# Tuning a minibinder against a DUF7426 domain-containing protein

A tyrosine at the end of a helix marks this site on a DUF7426 domain-containing protein from Corynebacterium, offering both an aromatic ring and backbone open to hydrogen bonding. All structures and binding outcomes here were computed, and none was measured.

Target: MRDLREFHDPRLHLPICGEDIIIESPTADEGLRIKRHMYAGGSTPQDEMRMIAMLFHADYDEDTDTMSGGLWDRLNGMGLSLHEIIHVGNTALAHFGVSAEFGEFWWENRLGKENEPLIPEAEMQAAKDMAETMREEAPTPASMPKKK

Starting 93-residue binder: SREEKEKKLEELAKELAELFDKAFALAPSKSKSYRREAQQIMNLAKKKGKYVDISIERKPKGVEIIIKDPEDLDAAIKFLELFILQVEGLLNQ

Structure prediction before any mutation:
């Protein structure tokens, strides 16, 4: 049996300004959070920025609406606009949260399109999924927050 | 031509709506994971369709797909083709 990493590259490679920009795979737990974000209805711009910051290994300051560090600093230093950096971030979210094929589609077809406000469907869909999961067990449960 | 692409886009939208309708009609007799996957595909298509000027809604009569004069017809076509493959994959489970 070959080692998994001998035939799988978990990283996303993007050609940007003649450089091969590499976005590292999220952890399994982070990947599940991204998947939930992508497949749930609605999210806020802040939710999107938090997910992008996680993939960029950057810090998002919600109080000032600023991002710094990691890949954000590198892309900003290369002279990319806000829309270009967000396109990189959204491509990575699509790639890691849905599939490589959807990430490639997003990369090729969404550059420069204006964003519209998202509605908060993510929270509603997550609640629906949780309730449906719980009802599959006869009488379920579950108050998730037993601890506090 | 533009007219050919617009006609293809209408045909693909109709096909995708019919595939979703079939998937949801089968859902009561399928596993919980099938039902979850069907809902997830629908949520993703609905959320991302606005970026290619396509409205997708689940209505009581069935899934409704409205083409809203796409700025990039090739992107809208590819979008629908990708989701047709995903729903076909679900239906083949």
């Amino acid at each position: 049996m070959r080692d998994l990493r001998e035939f799988h590259d978990p990283r996303l490679h993007l050609p940007i300004c003649g450089e091969d920009i590499i976005i590292e795979s999220p952890t399994a737990d982070e990947g599940l959070r991204i998947k939930r974000h992508m497949y749930a209805g609605g999210s806020t711009p802040q939710d999107e920025m938090r997910m992008i910051a996680m993939l960029f290994h950057a810090d998002y300051d919600e109080d000032t609406d600023t991002m710094s560090g990691g890949l954000w600093d590198r892309l900003n230093g290369m002279g990319l606009s806000l829309h270009e950096i967000i396109h990189v971030g959204n491509t990575a979210l699509a790639h890691f949260g849905v599939s490589a094929e959807f990430g490639e589609f997003w990369w090729e077809n969404r550059l420069g399109k204006e964003n519209e406000p998202l509605i908060p469907e993510a929270e509603m869909q997550a609640a629906k999924d949780m309730a449906e999961t719980m009802r599959e067990e006869a009488p379920t449960p579950a108050s998730m927050p037993k601890k506090k | 031509s533009r007219e050919e692409k617009e006609k293809k886009l209408e045909e693909l939208a109709k096909e995708l709506a019919e595939l979703f309708d079939k998937a949801f009609a089968l859902a009561p007799s399928k596993s919980k994971s099938y039902r979850r996957e069907a809902q997830q595909i629908m949520n993703l298509a609905k959320k991302k369709g606005k970026y290619v000027d396509i409205s997708i809604e689940r209505k009581p009569k069935g899934v409704e797909i409205i083409i809203k004069d796409p700025e990039d017809l090739d992107a809208a076509i590819k979008f629908l083709e990708l989701f047709i493959l995903q729903v076909e994959g679900l239906l083949n489970q």

Binder helix 2 lay against that tyrosine, target Tyr39, and reached target Trp106, while helix 3 covered target Phe102 and Phe105. Every mutation below is in the binder, and each design was built on and compared with the incumbent, the best design so far.

## Q40F + K47N

In helix 2, Gln40 rested on target Tyr39, and Lys47 hydrogen-bonded to the backbone of target His37 and Ala40. Predicted affinity decreased. No reliable binding arrangement emerged; asparagine may be too short to reach that backbone, though either mutation could be responsible.

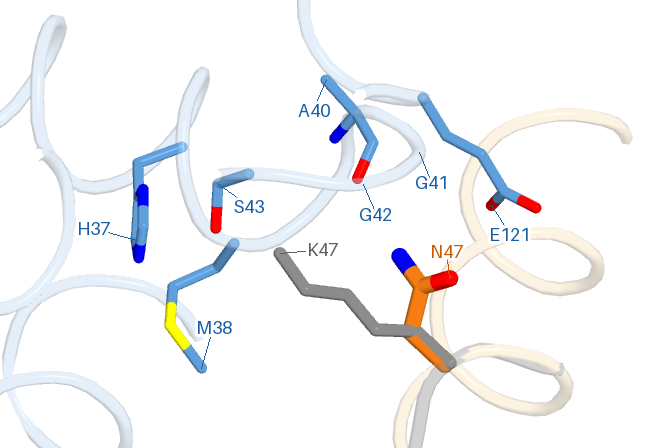
K47N overlaid on the incumbent's pose near target His37 and Ala40, with the old side chain gray, the new one orange and target residues blue. Each close-up shows one of several predicted models, with close polar atoms joined by dashes; the text goes by what most predictions agree on, which may be fewer bonds.

## E37Q

Binder Glu37, in helix 2, had no lasting target contact. Predicted affinity was essentially unchanged. Glutamine found no partner either, suggesting that this charge mattered little, and the incumbent stayed.

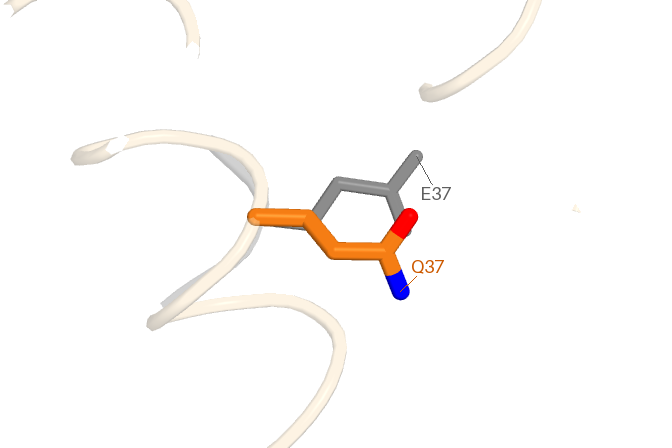
E37Q, with no target residue close enough to draw.

## K32E + K50I

Of these helix 2 lysines, Lys32 had no steady partner and Lys50 grazed target Pro117. The pair brought a predicted loss. Binder placement became uncertain, which such sparse contacts do not explain.

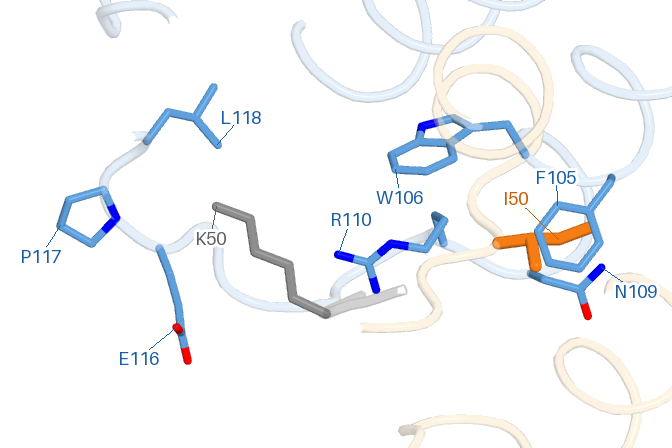
K50I overlaid on the incumbent's pose near target Trp106 and Pro117.

## Y51R

Tyr51, late in helix 2, lay against target Trp106. With arginine there, predicted affinity decreased. The complex was poorly defined, plausibly because a flexible, charged chain replaced ring-against-ring packing.

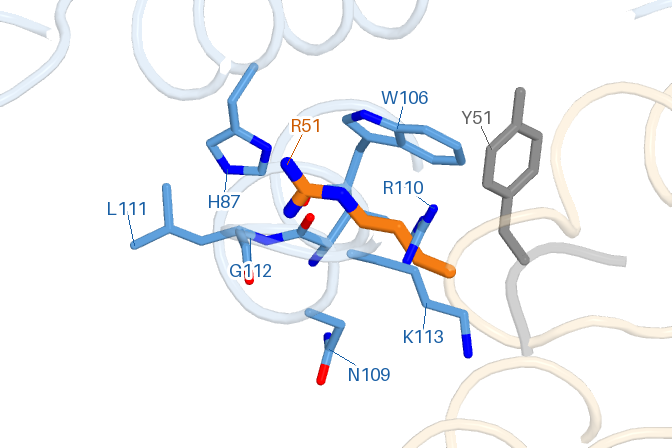
Y51R overlaid on the incumbent's pose near target Trp106 and Lys113.

## L44I + K78D

Helix 2's Leu44 nestled among target Met38, Tyr39 and Val98, while helix 3's Lys78 lay on target Phe105. A predicted loss followed, with no dependable pose. Isoleucine's earlier branching might fit badly, or aspartate might lack the long carbon chain needed to cover the ring.

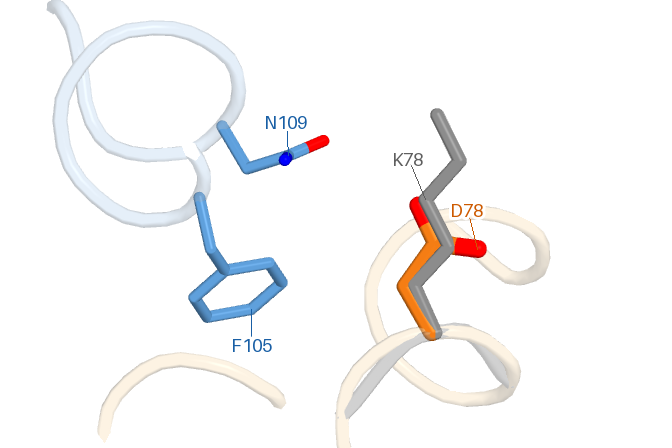
K78D overlaid on the incumbent's pose near target Phe105 and Asn109.

## Q40N + Y51H

Binder Gln40 and Tyr51 contacted target Tyr39 and Trp106, respectively. Predicted affinity fell, and the new contacts could not be established. Both replacements are smaller, so either may have covered its aromatic partner less well.

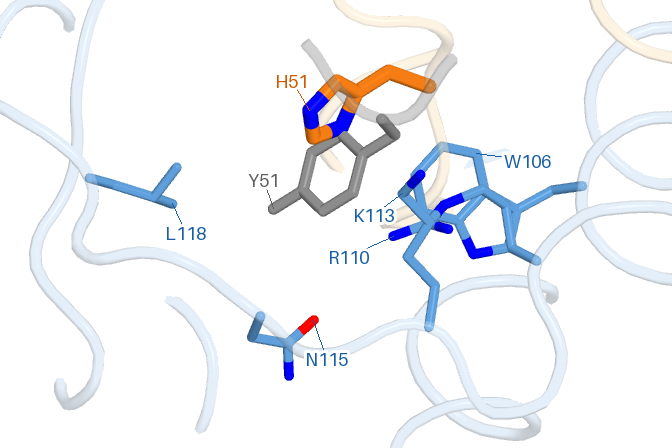
Y51H overlaid on the incumbent's pose near target Trp106.

## R36L + Q39N

Neither Arg36 nor Gln39, both in helix 2, consistently touched the target. The result was a predicted loss and an unsettled pose. Contacts offer no explanation, although asparagine generally suits helices less than glutamine.

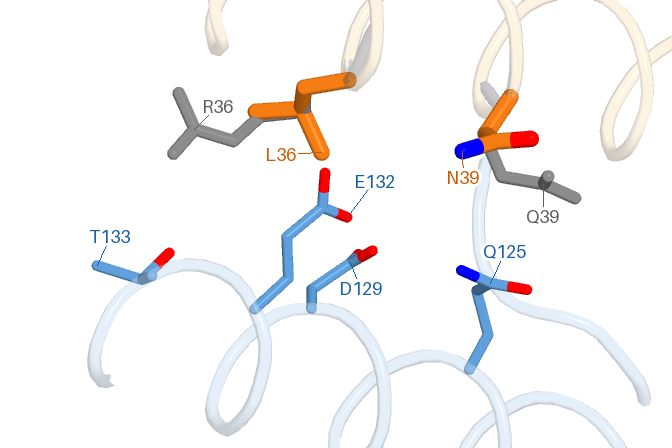
R36L + Q39N overlaid on the incumbent's pose near target Asp129 and Glu132.

## L82V

Leu82 in helix 3 pressed against target Phe105. Shortening it to valine decreased predicted affinity. No clear binding mode remained, perhaps because valine has less reach and is a poorer helix former.

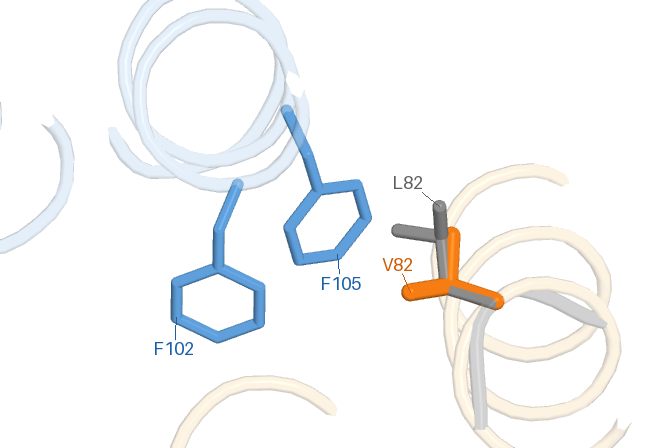
L82V overlaid on the incumbent's pose near target Phe102 and Phe105.

## F83M

Phe83 in helix 3 sat against target Phe102. Methionine produced a large predicted gain, and this design became the incumbent.

Met83 itself only brushed Phe102, but the binder shifted: its Phe79 now also met that ring, and its Gln86 hydrogen-bonded to target Tyr39. Replacing a rigid ring with a flexible chain probably let the neighboring side chains seat better.

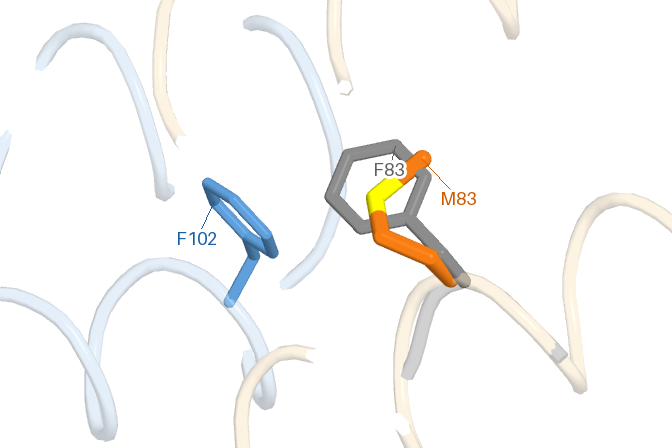
F83M beside target Phe102, with the old binder overlaid on the new pose.

## Y51F + L82F

Binder Tyr51 met target Trp106, and binder Leu82 now spanned target Phe102 and Phe105. Predicted affinity decreased sharply, leaving no trustworthy pose. A ring at 82 may have crowded the interface, or the hydroxyl at 51 may have mattered.

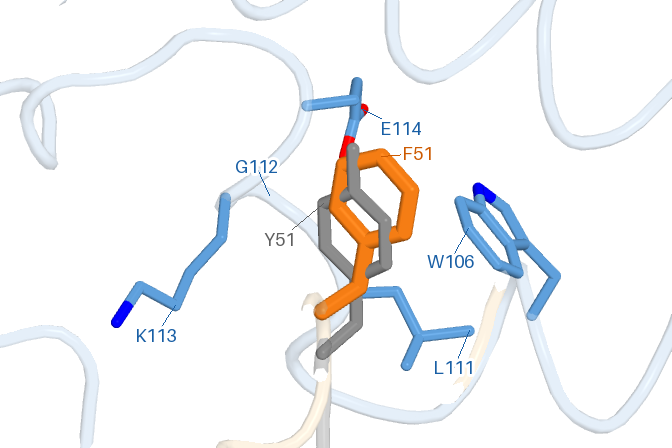
Y51F near target Trp106 and Gly112.

## I41V + F79D

Ile41 in helix 2 skimmed target Tyr39, whereas Phe79 in helix 3 engaged target Phe102 and Phe105. The predicted loss was large and the docking uncertain. Burying aspartate's charge against two rings is the likelier cause, though it was not tested alone.

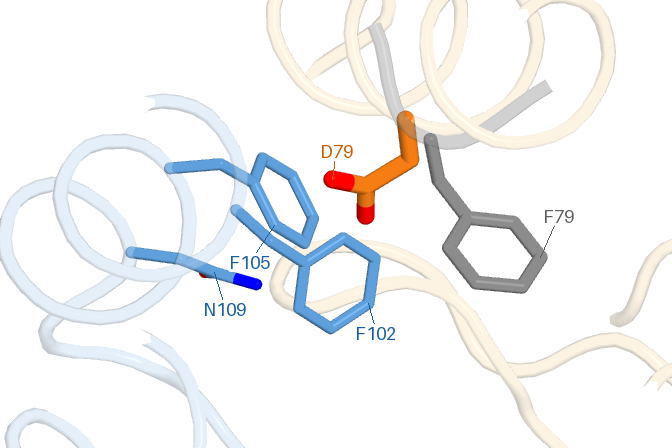
F79D overlaid on the incumbent's pose near target Phe102 and Phe105.

## Q40F + I66N

Binder Gln40 leaned on target Tyr39, while Ile66, in strand 2, had no stable target contact. Predicted affinity dropped steeply, with no well-defined complex. Both designs containing Q40F thus lost, hinting that a ring fitted poorly there, but asparagine at 66 could also have disturbed the fold.

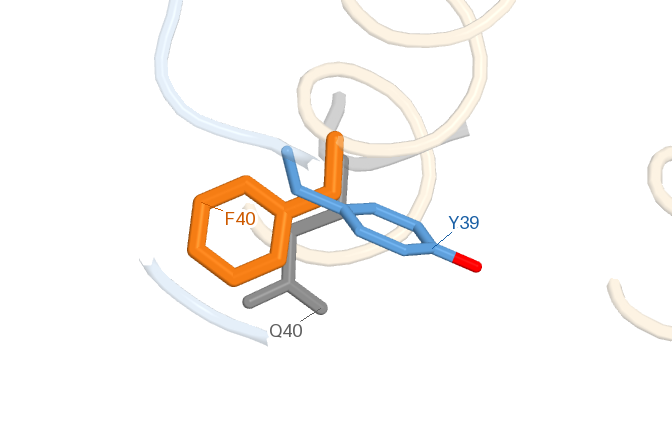
Q40F beside target Tyr39.

## K50E + D53Y

Binder Lys50 now lacked a steady partner, and loop residue Asp53 formed a salt bridge with target Lys113. This design gave a predicted loss.

Glu50 stayed unengaged, and Tyr53 only grazed target Lys113 and Glu116. The backbone of binder Tyr51 gained a hydrogen bond to Lys113, and binder Val52 and Leu82 reached target Phe105 and Glu101, respectively. These additions apparently could not offset losing both the salt bridge and binder Leu44's contact with target Met38.

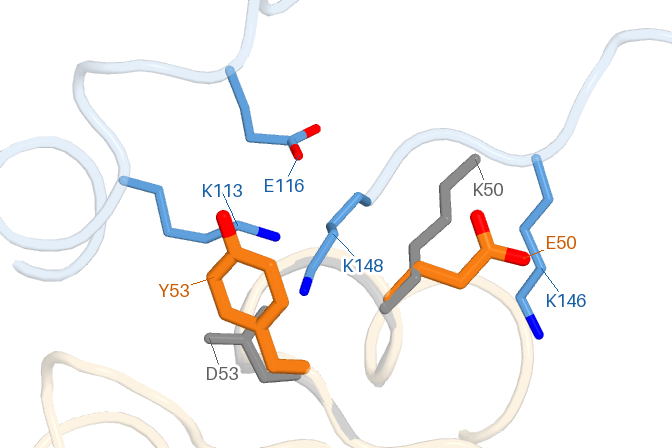
K50E + D53Y near target Lys113 and Glu116.

## K50D + K68Y

Neither Lys50 nor the binder's loop residue Lys68 held a persistent target contact. Predicted affinity stayed about level, so neither mutation was kept. The pose shifted, bringing binder Asp50 onto target Met124 and binder Tyr51 onto target Glu116, while Tyr68 remained unengaged. Those peripheral contacts seemingly added little.

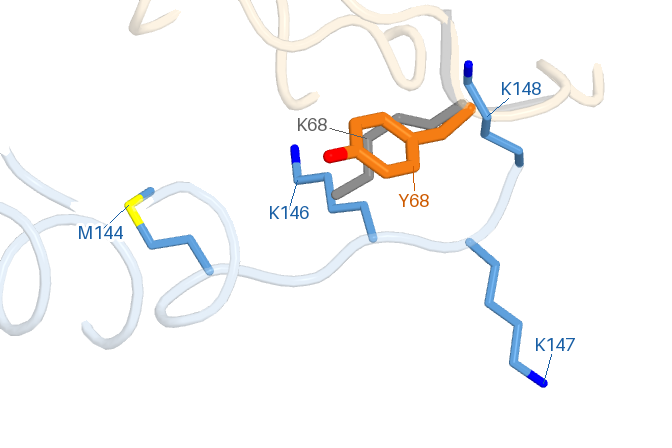
K68Y near target Met144 and Lys146, with the old binder overlaid on the new pose.

## I66T + D72N

Binder Ile66 had no regular target partner, and loop residue Asp72 lightly touched target Asn109. Predicted affinity increased, and both mutations joined F83M in the incumbent. The pose moved, yet Thr66 still lacked a partner and Asn72 still only brushed Asn109, so direct contacts do not explain the gain.

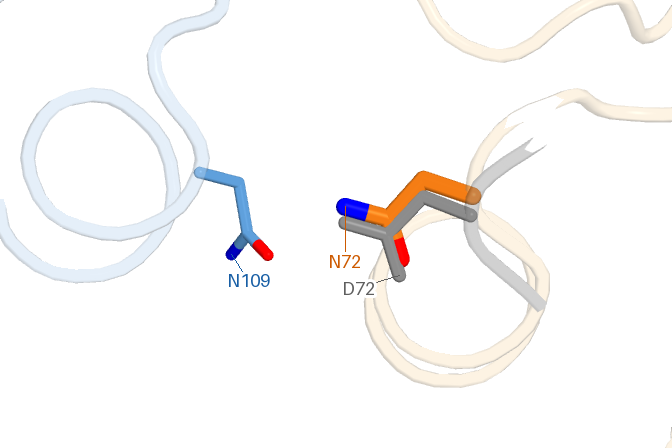
D72N beside target Asn109.

## N43V

Asn43 in helix 2 hydrogen-bonded to the backbone of target Tyr39 and fitted against target Ala40 and Gly41. Valine caused a large predicted loss. The binder had no reliable placement, probably because valine's side chain cannot make that hydrogen bond.

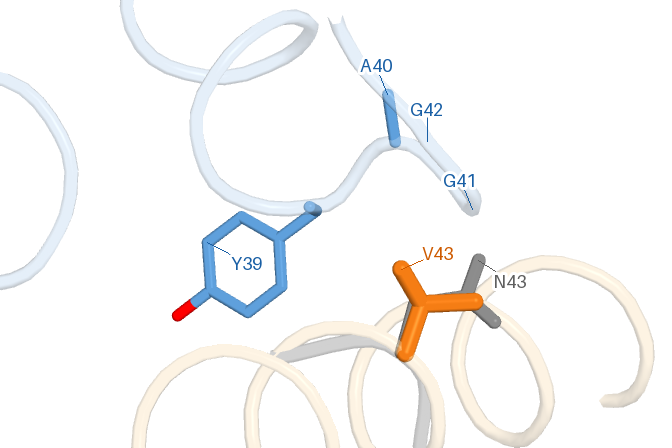
N43V overlaid on the incumbent's pose near target Tyr39, Ala40 and Gly41.

## K32E + L85K

Lys32 in helix 2 and Leu85 in helix 3 both lacked sustained target contacts. Together, the mutations yielded a predicted gain and were kept. Glu32 remained unengaged, while Lys85 formed a salt bridge with target Glu101. That charge pair is the likeliest explanation, although neither mutation was tried alone.

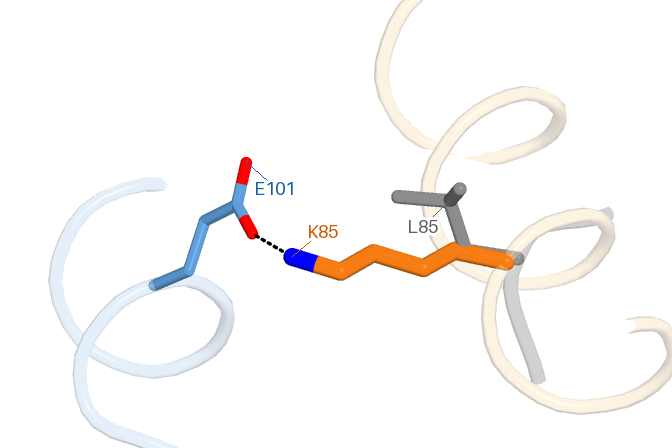
L85K beside target Glu101.

## The resulting design and what this target wants

The best design overall carried K32E + I66T + D72N + F83M + L85K, with a well-defined modelled interface and a large predicted gain over the start.

Final binder: SREEKEKKLEELAKELAELFDKAFALAPSKSESYRREAQQIMNLAKKKGKYVDISIERKPKGVEITIKDPENLDAAIKFLELMIKQVEGLLNQ

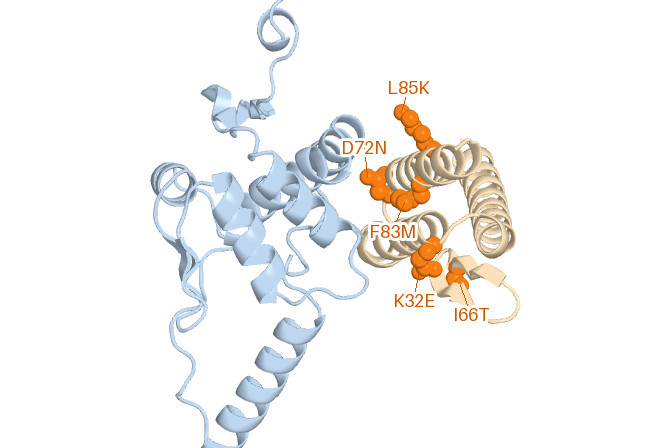
The final complex, with the target pale blue, the binder pale orange and side chains that differ from the start as orange spheres.

Along binder helix 2, the predictions favored polar side chains able to reach the target backbone around Tyr39, namely Asn43 and Lys47. Binder Gln40 and Leu44 flanked that tyrosine, and binder Lys48 and Tyr51 covered target Trp106.

Along helix 3, they favored hydrophobic Phe79 and Leu82 against target Phe102 and Phe105, with flexible methionine preferred over phenylalanine at 83. Polar contacts bordered this patch: binder Lys78 and Lys85 paired with target Glu101, and binder Gln86 hydrogen-bonded to target Tyr39.

The clearest things to avoid, judging by single-mutation predictions, were valine at binder position 43 or 82 and arginine at 51. Paired mutations also argued, less conclusively, against phenylalanine at 40 or 82, aspartate at 78 or 79, shortening Lys47 and replacing Asp53.